# Substitutions in an antibody Fv against a Trebonia FHA domain protein

The binder, an antibody Fv, covers a surface of strands and loops on an FHA domain-containing protein from Trebonia sp., where nonpolar side chains lie alongside charged ones. All structures and binding outcomes here are computed, not measured.

Target: APSRPARPAPSRTLPPVPLAFPRGAGDSFTIGRSAECDLAIADMTVSRVHATLERTADGWLLTDLSSTNGTRVNGWRARGRVPVTAGDVVSFGNAQYSLRAGDRE

Starting Fv: VH: EVQLVESGAEVKKPGSSVKVSCKASGGTIDYYTFSWVRQAPGQGLEWMGGIAVVYGTTNYAQKFQGRVTITADRSTSTVYMELSGLRSEDTAVYYCARSNQPLARGPLDLWGRGTLVTVSS VL: QSVLTQPPSASGTPGQRVTISCSGSSSNIGTGKVYWYQQLPGTAPKLLIYRNNKRPSGVPDRFSGSKSGTSASLAISGLRSEDEADYYCATIDGDSDVDVFGGGTKLTVL

Here is the predicted structure of the unmutated complex.
Amino acid sequence: APSRPARPAPSRTLPPVPLAFPRGAGDSFTIGRSAECDLAIADMTVSRVHATLERTADGWLLTDLSSTNGTRVNGWRARGRVPVTAGDVVSFGNAQYSLRAGDRE
Amino acid sequence: EVQLVESGAEVKKPGSSVKVSCKASGGTIDYYTFSWVRQAPGQGLEWMGGIAVVYGTTNYAQKFQGRVTITADRSTSTVYMELSGLRSEDTAVYYCARSNQPLARGPLDLWGRGTLVTVSS
Amino acid sequence: QSVLTQPPSASGTPGQRVTISCSGSSSNIGTGKVYWYQQLPGTAPKLLIYRNNKRPSGVPDRFSGSKSGTSASLAISGLRSEDEADYYCATIDGDSDVDVFGGGTKLTVL
């Protein structure tokens, strides 16, 4: 297979879009393609129930729920419960988000 | 602050088609999911379909499958809805709307003011 | 015909609490998140409630939503004359993957 550029090229991926941390969202916030998720993403590379964001006393944790195409944080494959903060770039399959400080919705 | 500005009211004959535009003034459409919702006079809201703009993927209510086409032009920040085979019961106000959360579907936070399409013989 | 069933009308007097029901099925309200829209006469709808019970910025806390099983409810406490409007529930149907609306409820403030 042909090699890709050293930094992953966004040849068919979207630029990161903003995602504010949920305010008042309780302990967890589900992310996926399914209508059941708190964030329902219209992207076929995203698993039906792909990941969770959990609020803790020390900040937010992102957990991949055995998704088909994986979850990445700043380009690195997320394994286990990964701390995330404002400014991090996370991806659920090909859907990329730039995490932002929480704001009420 | 983004506004959704729809094209003007239209009067159409039965059997013809209409194409309504929805321009995002003051912003981009690229990373949003847009919906088209109509409301016949004195009737409720009816979801017609939607588009995830950057992917070009569409989803239509079964009632409109085969008659409705939703497209987008990212260079002009405009989403379109075309409805063919018009009948008098298609007389309605047609709204475009979107979620404020990019790439998300579900809640429609931002609405156009609506475009009246009248189908008369 | 609307997929989600709402009473066609509701009424109350100022200061009262009024509820508007929304009945669906396991494939829609049972699995999806419920949204509520307020439509004042002659205007576009406005998002009132999202994800079952959350309020967007600027929506007073006298509006509240709930969901149980395949039904949802919008409650308006401290009813005011400005609440006179049409109210619609909505959700995404998990089987067909399309948005569905209730038929709407016309709220009259007496």

Binder residues are marked VH or VL and numbered sequentially along each chain, not by an antibody scheme; unmarked residues are the target's. Each mutant is built on the incumbent, the best design so far.

## VH R105Y + VL G94N

VH R105 rests on A40, their backbones hydrogen-bonded; VL G94 has no steady contact. Which is predicted to bind more tightly, mutant or incumbent?

Result: The incumbent. The mutant cannot be placed confidently. Tyrosine keeps the backbone bonding groups, so its ring may fit poorly, though either substitution could be responsible.

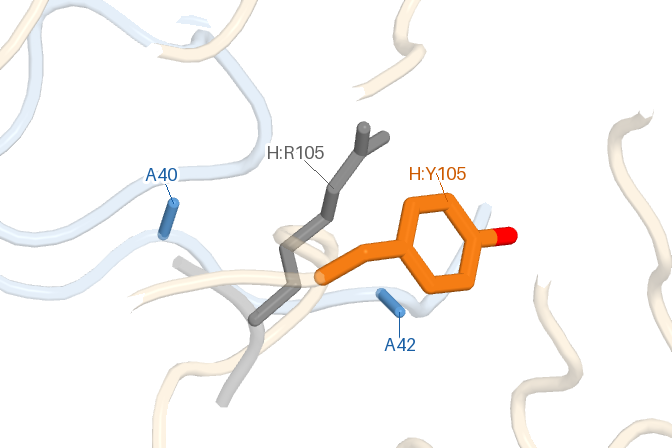
VH R105Y on the incumbent's pose near A40 and A42, with the old side chain gray, the new orange and target residues blue. Each close-up shows one of several predicted models, with close polar atoms joined by dashes; a bond that most other predictions lack is treated as absent in the text.

## VH Y55S + VL R51K

VH Y55 contacts L14, A42 and D43, hydrogen-bonding to D43. VL R51 lies against F29 and salt-bridges D38. Can the pair be expected to benefit binding?

Result: No, it is detrimental, and no reliable pose emerges. Serine lacks the ring's reach, and lysine lacks arginine's flat head; either loss could matter.

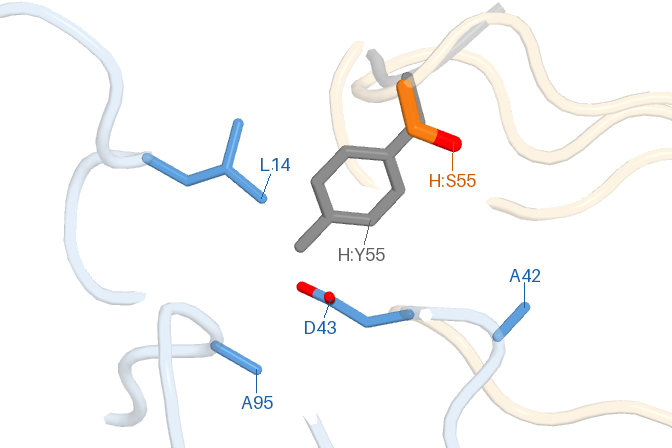
VH Y55S overlaid on the incumbent's pose beside L14, A42 and D43.

## VL G32Q + VL Y50T

VL G32 grazes A35, and framework residue VL Y50 leans on E105. Briefly, what is the predicted effect on binding?

Result: It is impaired, and placement is uncertain. Glutamine may crowd the A35 loop, or threonine may fall short of E105.

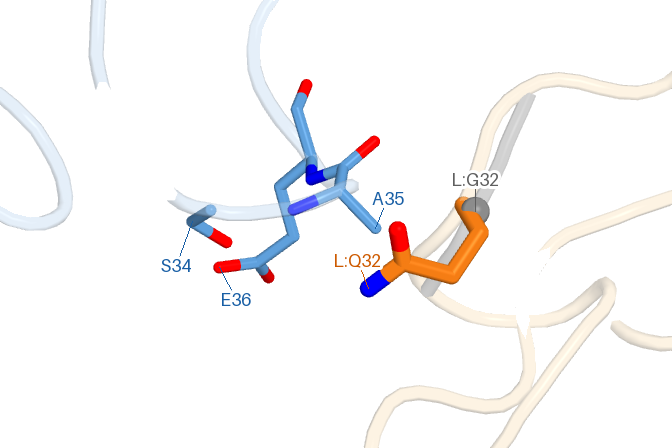
VL G32Q overlaid on the incumbent's pose near S34, A35 and E36.

## VH Y55K + VL Y50R

These tyrosines contact acidic residues, VH Y55 at D43 and VL Y50 at E105. Is the mutant predicted to be a stronger binder?

Result: No, weaker, with no dependable pose. Opposite charge alone apparently cannot replace both rings.

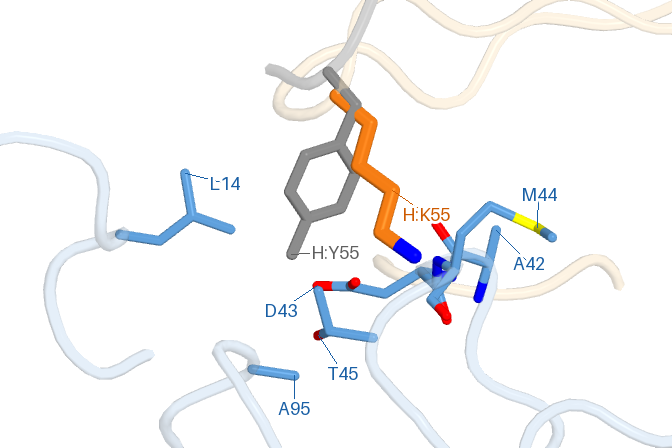
VH Y55K overlaid on the incumbent's pose near L14, A42 and D43.

## VH Y55F + VH R105P

VH Y55 hydrogen-bonds to D43, and VH R105 to the A40 backbone. Which design should bind more tightly in the model?

Result: The incumbent; the mutant's pose is unresolved. Phenylalanine lacks the hydroxyl and proline the backbone NH, so both bonds may suffer.

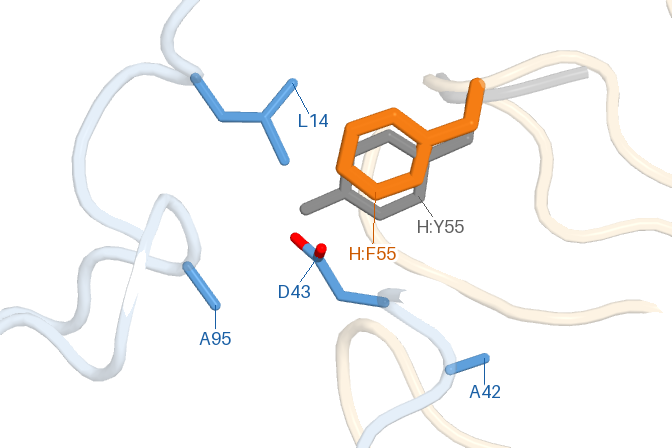
VH Y55F overlaid on the incumbent's pose beside L14, A42 and D43.

## VH L103I + VL T31G

VH L103 sits against V17 and Y97 and pairs backbones with A42; VL T31 touches E36. Does the prediction count these substitutions as beneficial?

Result: No, detrimental, without a trustworthy pose. Isoleucine's earlier branch may disturb the backbone pairing, while glycine has no side chain to offer E36.

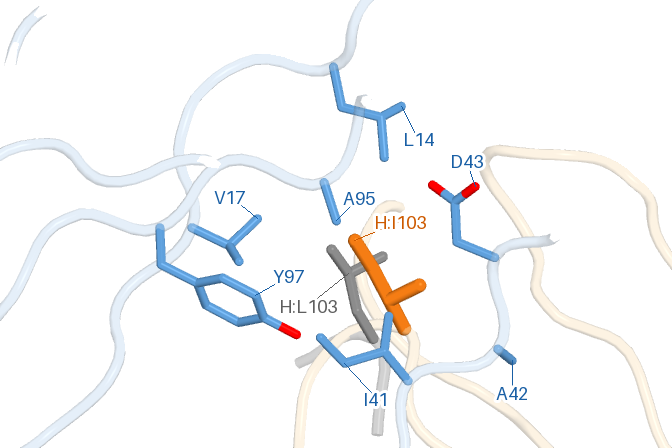
VH L103I overlaid on the incumbent's pose among V17, A42 and Y97.

## VH Q101E + VL R51W

VH Q101 hydrogen-bonds to the P18 backbone, and VL R51 meets F29 and D38. In short, what happens to modelled binding?

Result: It worsens, and the fit is uncertain. Glutamate cannot donate to a backbone carbonyl, and tryptophan cannot form the D38 salt bridge; either might explain it.

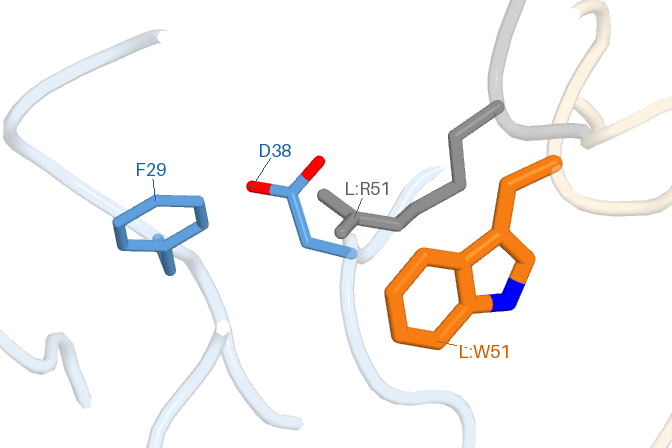
VL R51W beside F29 and D38.

## VH Y55G + VL I92D

VH Y55 spans L14, A42 and D43, while VL I92 contacts A35. Is stronger binding expected?

Result: No, weaker, and no convincing pose appears. Glycine removes the ring, and aspartate may bring unwelcome charge near E36.

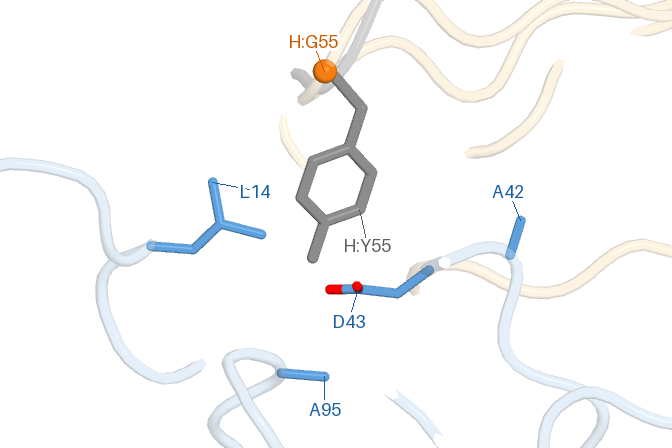
VH Y55G overlaid on the incumbent's pose near L14, A42 and D43.

## VH Y55N + VL Y50D

The outgoing tyrosines contact L14, A42 and D43 (VH Y55) and E105 (VL Y50). Which design has the tighter predicted binding?

Result: The incumbent; the mutant finds no settled position. Aspartate may repel E105. Every VH Y55 replacement so far accompanies a loss, suggesting that tyrosine matters, though none is tested alone.

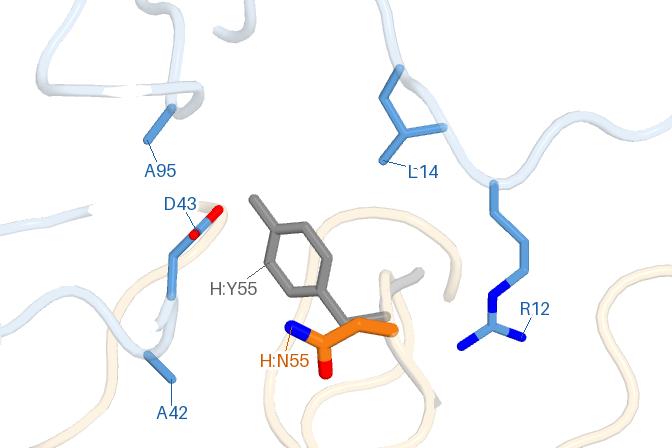
VH Y55N near L14, A42 and D43.

## VH Y31I + VL K54R

VH Y31 lies on P15 and V17; VL K54 hydrogen-bonds to the G24 backbone. Can this pair be regarded as beneficial in the model?

Result: Yes, and both substitutions carry forward. VH I31 contacts L14 and V17, VL R54 bonds to the R23 backbone, and VH Q101 gains contact with L39. Isoleucine plausibly suits this aliphatic patch, and arginine offers more hydrogen-bond donors, but their contributions cannot be separated.

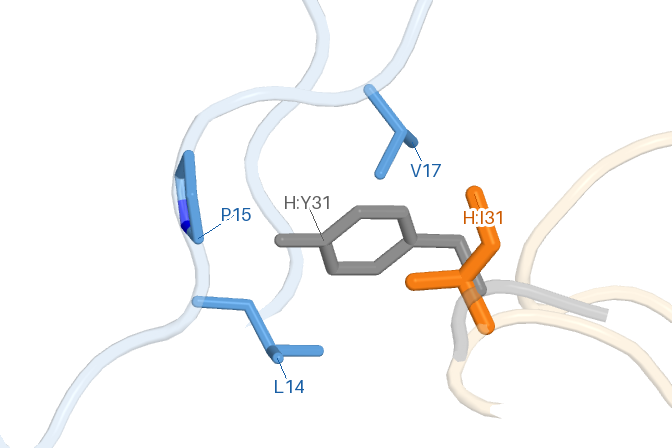
VH Y31I beside L14, P15 and V17.

## VH Q101N + VH P102L

VH Q101 touches L39 and bonds to the P18 backbone. VH P102 rests on V17 and P18, its backbone bonded to Y97. Briefly, how does predicted binding respond?

Result: It is greatly impaired, with no credible pose. Asparagine may be too short, or CDR-H3 may need proline's rigidity.

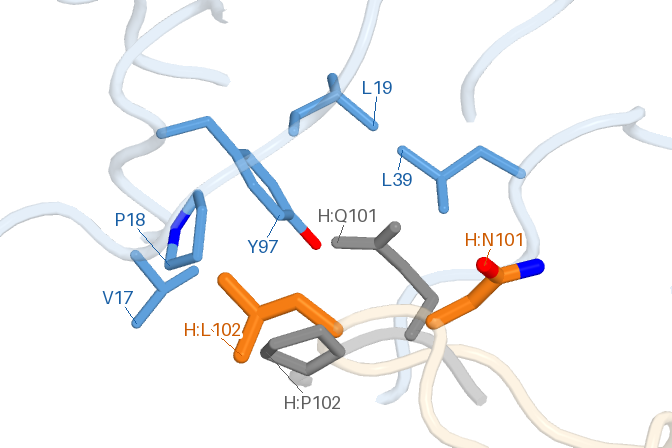
VH Q101N + VH P102L overlaid on the incumbent's pose near V17, P18, L39 and Y97.

## VH R105Y + VL G94N on the updated incumbent

VH R105 still pairs backbones with A40, and VL G94 still lacks a steady partner. Is this mutant a stronger predicted binder?

Result: No, far weaker, and again its placement is unreliable. The substitutions gained since the first attempt evidently do not rescue this pair.

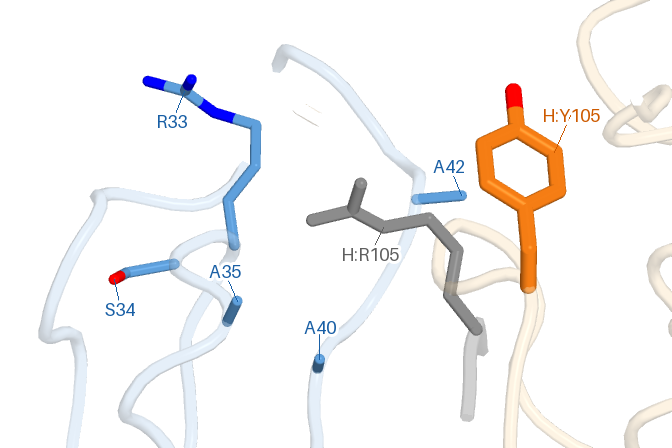
VH R105Y overlaid on the incumbent's pose near R33, A40 and A42.

## VH T33V + VL G94N

VH T33 only brushes A42, and VL G94 makes no lasting contact. Which is expected to bind more tightly, mutant or incumbent?

Result: The mutant, by a wide margin, and it becomes the incumbent. VL N94 hydrogen-bonds to S34 and E36, which may help. VH V33 still only brushes A42, so contacts explain no benefit there. With VL G94N tolerated here, VH R105Y is the likelier cause of that pair's earlier losses.

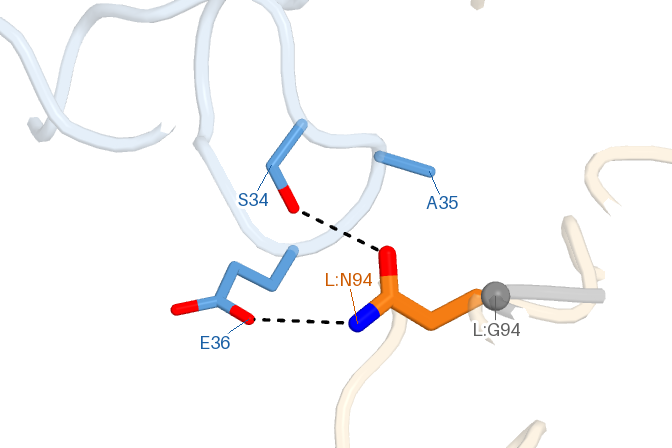
VL G94N beside S34, A35 and E36.

## VH N100D + VL N94G

VH N100 has no steady contact; VL N94 bonds to S34 and E36. Can these substitutions be expected to benefit binding?

Result: Yes, and both are kept. VH D100 salt-bridges R104, while the restored VL G94 just grazes A35. VH A104 gains contact with L39 and VL T31 with E36, but VH Q101 loses its P18 bond. The new charge pair may drive the gain. VL N94 appears dispensable here, hinting that VH T33V contributes to the preceding advance.

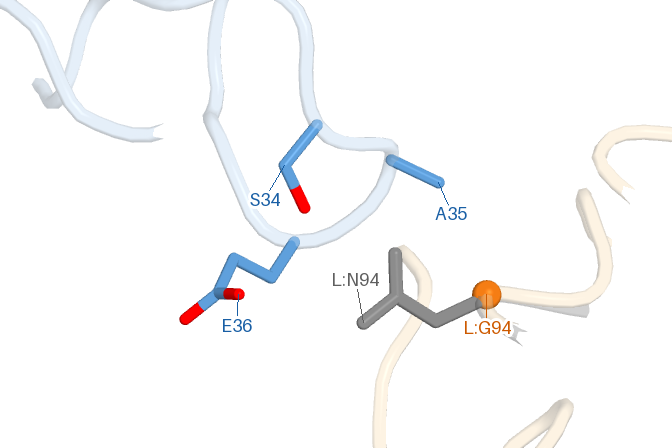
VL N94G near S34, A35 and E36.

## VH A104L + VL T31N

VH A104 nestles against L39, and VL T31 against E36. In brief, what is the computed effect on binding?

Result: It is severely impaired, and the pose becomes doubtful. Leucine may overfill the space beside L39, though the loss of threonine could also matter.

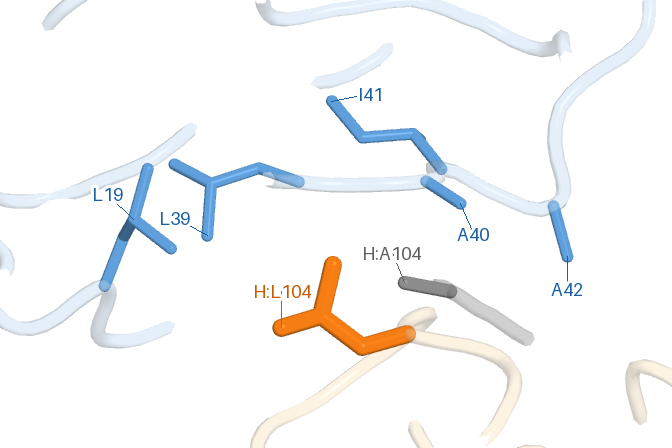
VH A104L overlaid on the incumbent's pose near L19, L39 and A40.

## The best design

The best design carries VH Y31I + VH T33V + VH N100D + VL K54R. Its interface is confidently modelled, and its predicted binding is far better than the starting Fv's.

Final Fv: VH: EVQLVESGAEVKKPGSSVKVSCKASGGTIDIYVFSWVRQAPGQGLEWMGGIAVVYGTTNYAQKFQGRVTITADRSTSTVYMELSGLRSEDTAVYYCARSDQPLARGPLDLWGRGTLVTVSS VL: QSVLTQPPSASGTPGQRVTISCSGSSSNIGTGKVYWYQQLPGTAPKLLIYRNNRRPSGVPDRFSGSKSGTSASLAISGLRSEDEADYYCATIDGDSDVDVFGGGTKLTVL

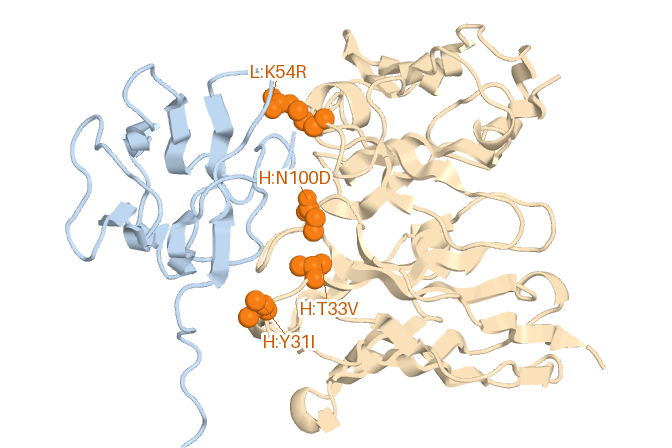
The final complex, with the target pale blue, the binder pale orange and side chains differing from the start as orange spheres.

## What this target wants

Because all substitutions come in pairs, single-position preferences remain inferences. The predictions favor nonpolar side chains over L14, V17, P18 and Y97, supplied by VH I31, VH V54, VH P102 and VH L103. CDR-H3 carries the core, with VH L103 and VH R105 pairing backbones with A42 and A40, and VH Q101 and a small VH A104 against L39.

Around that core, they favor matched charges, with VL K33 and VL R51 on D38 and VH D100 on R104. They also favor tyrosines at VH 55, bonded to D43, and VL 50, now against R104, along with valine at VH 33 and arginine at VL 54, which finally bonds to the A25 backbone.

The predictions argue against replacing those tyrosines or VL R51, putting tyrosine or proline at VH 105, and changing side-chain length or branching at VH 101–104.